Tuning an antibody against an EthD family reductase

The surface that this antibody covered on its target, an EthD family reductase, consisted mainly of a helix and the loop that follows it. The helix mixed leucines with a neighbouring arginine and glutamate, while the loop offered leucine, methionine and proline.

Target sequence: MSKHVLLVFTDPQPGREEEFNAWYDEVHLPDVLGVPGYTAAQRFVARTGLHDEVPEHRYVAVYEIDEEDLPTALSNLREGLARAELSGAMAPALVTYGYTAVADRMTAAEARSVRERNR

Starting antibody Fv: VH: EVQLVQSGAEVKKPGASVKVSCKASGYLFLFFSIHWVRQAPGQGLEWIGGIFPGYGKTYYRRKFQGRVTMTADTSTSTVYMELSSLRSEDTAVYYCARNKYWLFGDDNLLGYWGQGTLVTVSS VL: DVQVTQSPSSLSASVGDRVTITCRSSQSLLMENGFTYLSWYLHKPGKAPQLLIYDASKLESGVPDRFSGSGSGTDFTLTISSLQPEDFATYYCLQSLERPLTFGQGTKVEIK

All structures and binding outcomes here were computed, not measured. Numbering is sequential along each chain. Antibody residues carry a VH or VL label, and unlabelled residues belong to the target. A script chose the mutations and applied them to the template, meaning the best design so far.

Trial 1. VL F35V, in CDR-L1, was predicted to diminish binding sharply. VL Phe35 had rested against Leu74, Ser75 and Arg78 on the helix, and with valine there the antibody could not be placed reliably. The short, branched side chain probably could not cover the same surface.

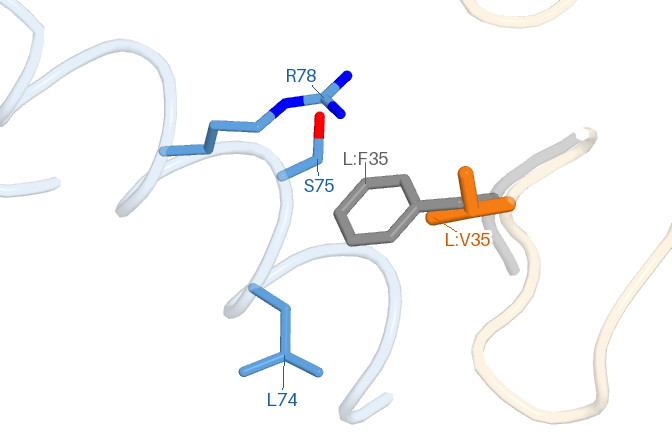
VL F35V overlaid on the template's pose near Leu74, Ser75 and Arg78, with the old side chain gray, the new one orange and target residues blue. These views use one predicted model apiece and draw its polar contacts as dashes; some don't hold up in repeat predictions, and the text doesn't count them.

Trial 2. VL F35W was far inferior by the score. Tryptophan kept an aromatic ring at this position, yet no trustworthy complex emerged. Its double ring may have been too bulky for the space beside Leu74 and Arg78.

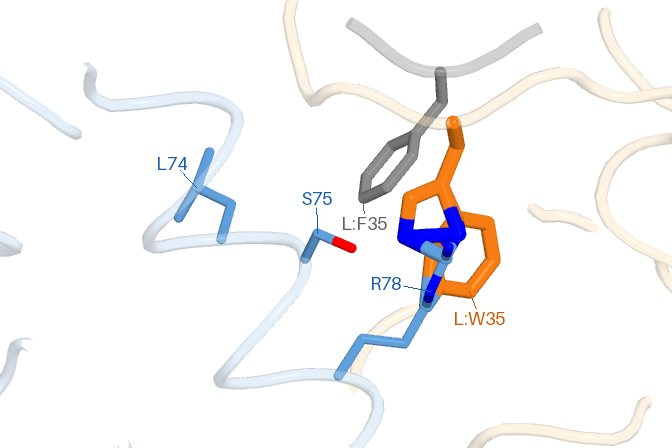
VL F35W beside the target's Leu74, Ser75 and Arg78.

Trial 3. With VH Y55F in CDR-H2 and VH L103K in CDR-H3, the modelled interface deteriorated severely. VH Tyr55 had touched Ala93 and VH Leu103 had leaned on Leu77, but the variant's placement was uncertain. Putting a charged lysine against a leucine was a plausible cost, although neither mutation was tested alone.

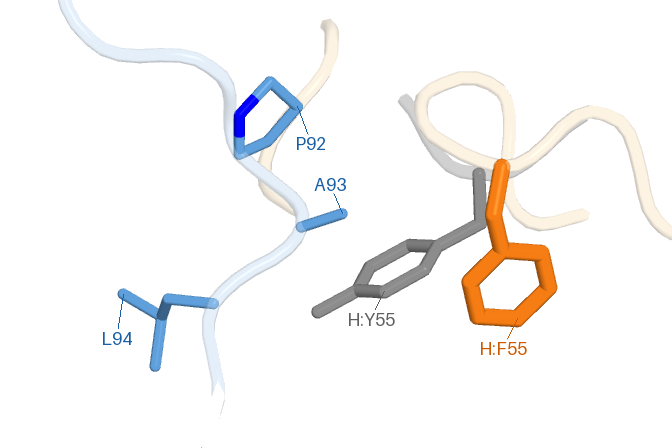
VH Y55F overlaid on the template's pose, with Pro92, Ala93 and Leu94.

Trial 4. Together, VL F35Q and VL S61E were predicted to diminish binding greatly. The first replaced the ring on the helix with a polar amide, and the second put an acid in CDR-L2, where serine had only grazed Arg83. No dependable pose resulted, and their effects could not be separated.

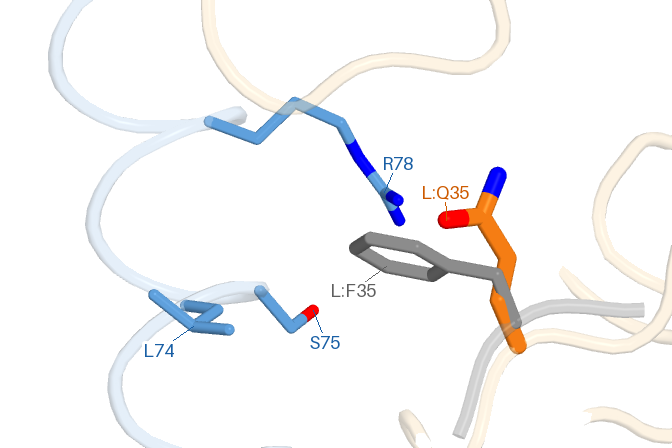
VL F35Q with Leu74, Ser75 and Arg78 of the target.

Trial 5. VH F104Y, in CDR-H3, left the modelled interface about as good as before. Both rings lay against Arg78, and the added hydroxyl found no hydrogen-bond partner on the target. The starting design remained the template.

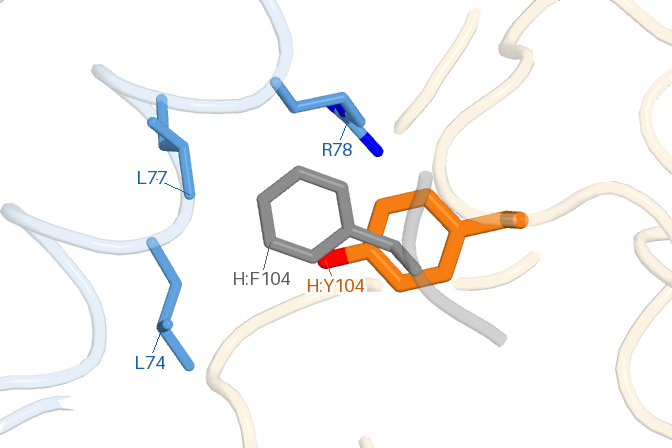
VH F104Y near the target's Leu74, Leu77 and Arg78.

Trial 6. VL N33M, in CDR-L1, was predicted to boost binding. Asparagine had merely brushed Pro71 and Leu74, whereas methionine settled against Leu70 and Leu74. A longer, nonpolar side chain probably suited those leucines better. Elsewhere, VH Trp102 gained contact with Leu81, and VH Phe104 with Thr96. This variant became the template.

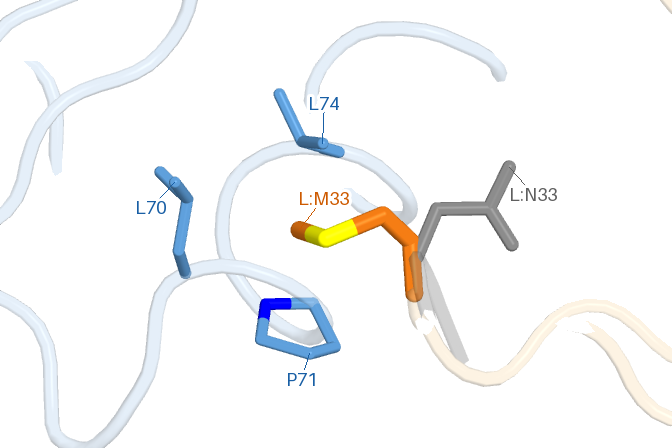
VL N33M beside the target's Leu70, Pro71 and Leu74.

Trial 7. VL F35V, now alongside VL Met33, was far inferior by the score. The template's ring had contacted Leu74 and Arg78, and without it the antibody again had no reliable placement. The nearby methionine apparently could not compensate.

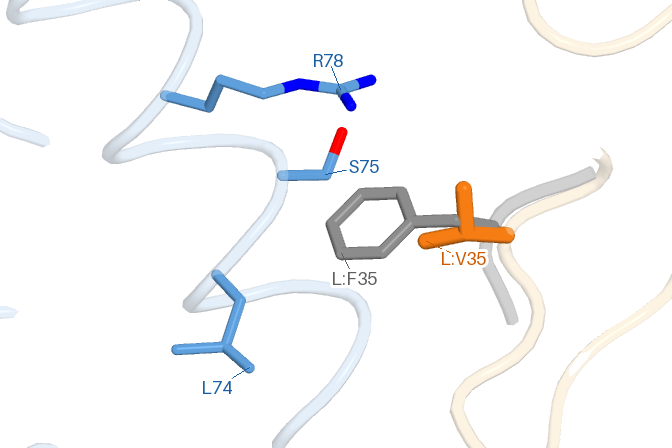
VL F35V overlaid on the template's pose, with Leu74, Ser75 and Arg78.

Trial 8. VL F35Y made the modelled interface deteriorate sharply. Tyrosine still met Arg78 but no longer Leu74, suggesting that its hydroxyl was poorly accommodated. VH Tyr101 also lost its packing against Glu79 and Ala82, and VH Trp102 left Leu81. New contacts from VH Leu28 to Gly88, VH Leu103 to Leu94 and VH Phe104 to Leu6 did not make up the difference.

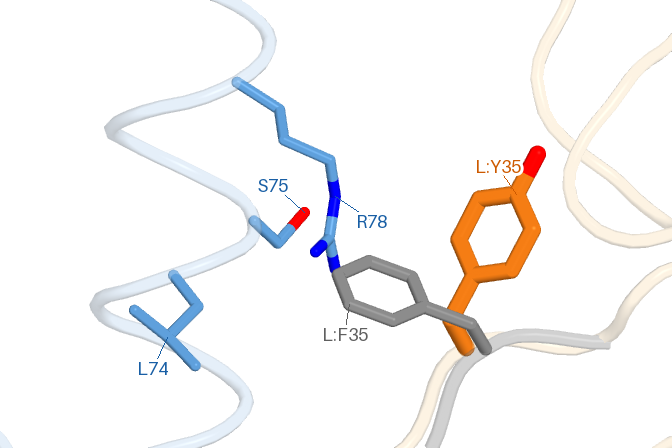
VL F35Y near the target's Leu74, Ser75 and Arg78.

Trial 9. The pair VH Y55R and VH Y101F was superior by the score. In CDR-H3, VH Phe101 kept the tyrosine's contacts with Arg78, Glu79 and Ala82 but gave up its hydrogen bond to Glu79, against which the framework residue VL Tyr54 now packed. VH Arg55 lost the Ala93 contact and found no steady replacement. These contacts did not clearly explain the gain, and neither mutation could be credited alone. Both entered the template.

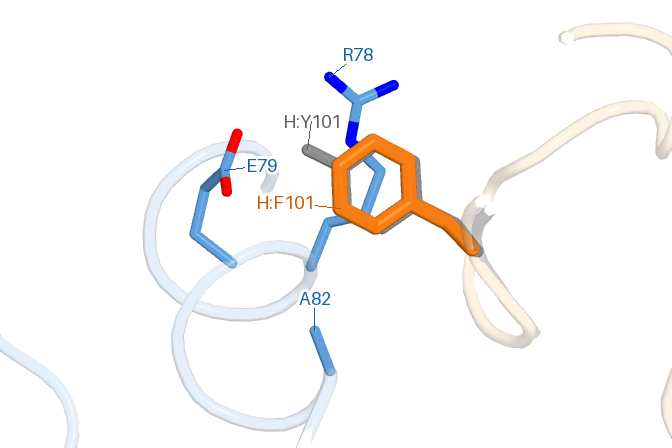
VH Y101F with the target's Arg78, Glu79 and Ala82.

Trial 10. On this template, VL F35V was predicted to diminish binding. Where phenylalanine had covered Leu74, Ser75 and Arg78, valine only just reached Arg78, and VH Phe104 lost contact with that arginine too. This supported the idea that valine was too short.

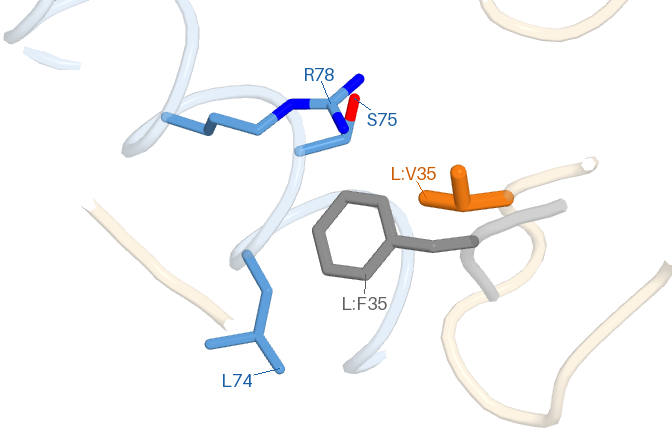
VL F35V beside Leu74, Ser75 and Arg78 of the target.

Trial 11. VH F31Y, in CDR-H1, was inferior by the score. Tyrosine retained the contacts with Leu86 and Met90 and added a hydrogen bond to the backbone of Ser87, but it lost Pro92. The new bond, which had to compete with water, was probably worth less than the packing against proline.

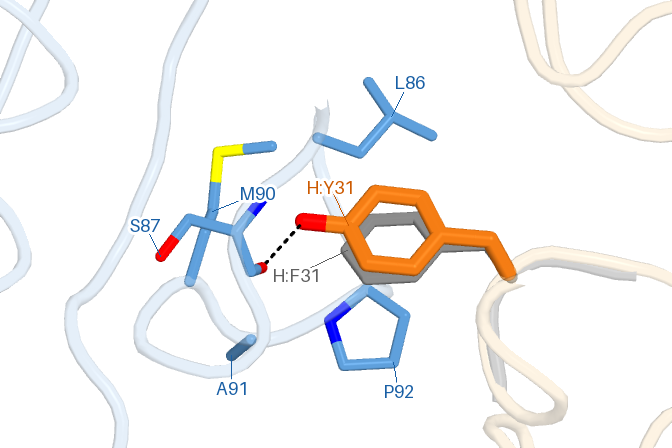
VH F31Y among the target's Leu86, Ser87, Met90, Ala91 and Pro92.

Trial 12. When VH F31W was combined with VH F104Y, the modelled interface deteriorated greatly. VH Trp31 kept Leu86, Met90 and Pro92 and added Ala91 and Leu94, but VH Trp102 lost Met90 and Leu94, perhaps through crowding. VH Tyr104 made no steady contact, whereas phenylalanine had touched Leu6, Leu74, Leu77, Arg78 and Thr96. VH F104Y had been neutral in trial 5, but on a different template, so either mutation could have contributed.

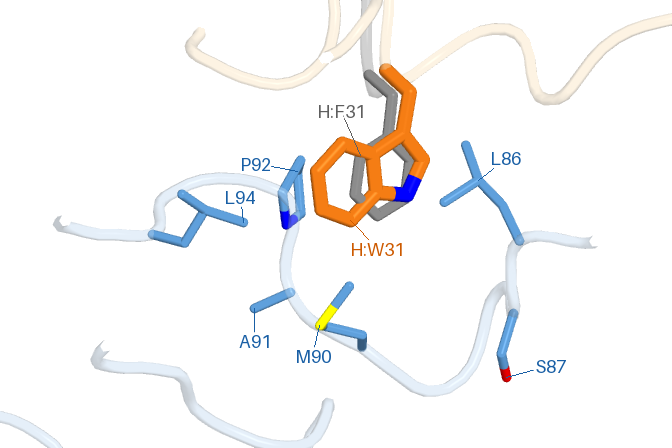
VH F31W with the target's Leu86, Ser87, Met90, Ala91, Pro92 and Leu94.

Trial 13. VL F35H was predicted to diminish binding by a wide margin. Histidine lay against Arg78 and hydrogen-bonded to it, but the contacts with Leu74 and Ser75 disappeared, and VL Met33 came away from Leu70. The smaller, polar ring seemed a poor match for this leucine-rich end of the helix.

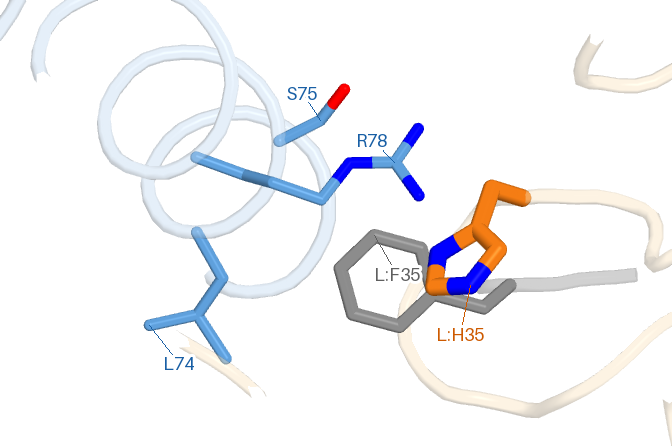
VL F35H near the target's Leu74, Ser75 and Arg78.

Trial 14. VH F101D proved inferior by the score. Aspartate formed a salt bridge with Arg78 but gave up the ring's contacts with Glu79 and Ala82. VH Trp102 also lost its packing and backbone hydrogen bond with Leu81, and VL Tyr54 its hydrogen bond to Glu79. The charge pair probably could not repay the lost surface, and Glu79 may have repelled the new acid.

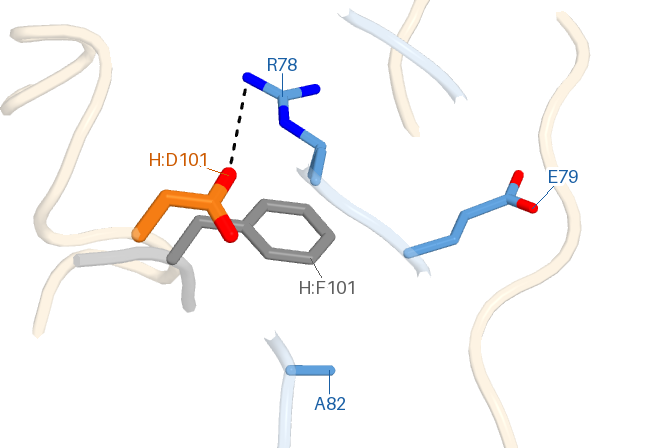
VH F101D beside the target's Arg78, Glu79 and Ala82.

Trial 15. With VH N108G, in CDR-H3, the modelled interface improved. Neither asparagine nor glycine touched the target steadily. The difference appeared at VH Arg55, which now rested on Ala93 and hydrogen-bonded to the backbones of Pro92 and Leu94. Glycine's flexibility may have let the antibody's loops settle differently, though the contacts did not reveal how. The mutation was kept.

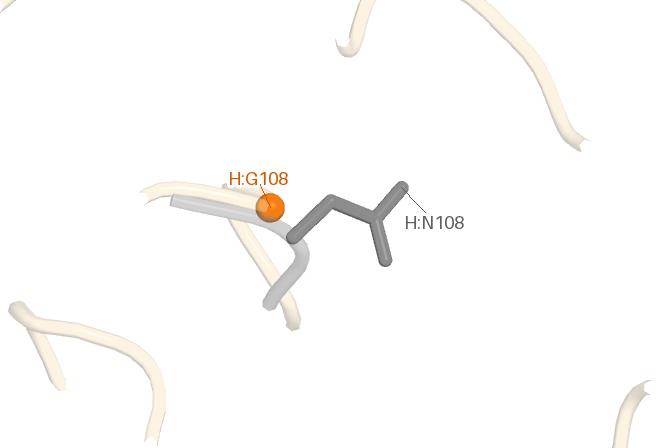
VH N108G, with no target residue close enough to be drawn.

The best design carried VL N33M, VH Y55R, VH Y101F and VH N108G. It was far superior to the start by the score, and its interface was predicted with confidence.

Final sequence: VH: EVQLVQSGAEVKKPGASVKVSCKASGYLFLFFSIHWVRQAPGQGLEWIGGIFPGRGKTYYRRKFQGRVTMTADTSTSTVYMELSSLRSEDTAVYYCARNKFWLFGDDGLLGYWGQGTLVTVSS VL: DVQVTQSPSSLSASVGDRVTITCRSSQSLLMEMGFTYLSWYLHKPGKAPQLLIYDASKLESGVPDRFSGSGSGTDFTLTISSLQPEDFATYYCLQSLERPLTFGQGTKVEIK

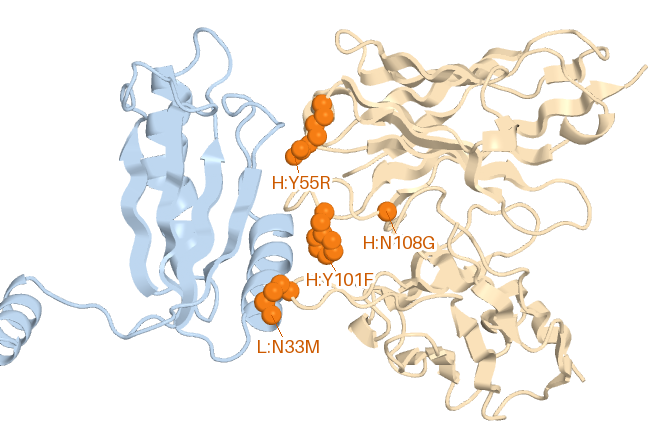
The whole final complex, with the target pale blue, the antibody pale orange and the side chains that differ from the start as orange spheres.

Along the helix, the predictions favored nonpolar side chains: methionine at VL 33 against Leu70, and phenylalanines at VL 35 and VH 101, together with VH Leu103 and VH Phe104, around Arg78. VL Phe35 had the strongest support, since valine, tryptophan, tyrosine and histidine each fell short. Polar contacts came from residues that were never varied, with VL Asp55 pairing with Arg78, VL Tyr54 with Glu79 and VL Lys58 with Ser75.

On the target's loop, the predictions favored phenylalanine at VH 31, sharing Leu86 and Met90 with VH Trp102 and flanked by VH Leu28 and VH Leu30. Arginine at VH 55 reached the loop's backbone once VH 108 was glycine. The changes to avoid were larger or more polar rings at VL 35 and VH 31, a short side chain at VL 35, an acid at VH 101 and, less certainly, lysine at VH 103. In these models, a new hydrogen bond or salt bridge did not pay when it came at the expense of an aromatic ring's packing.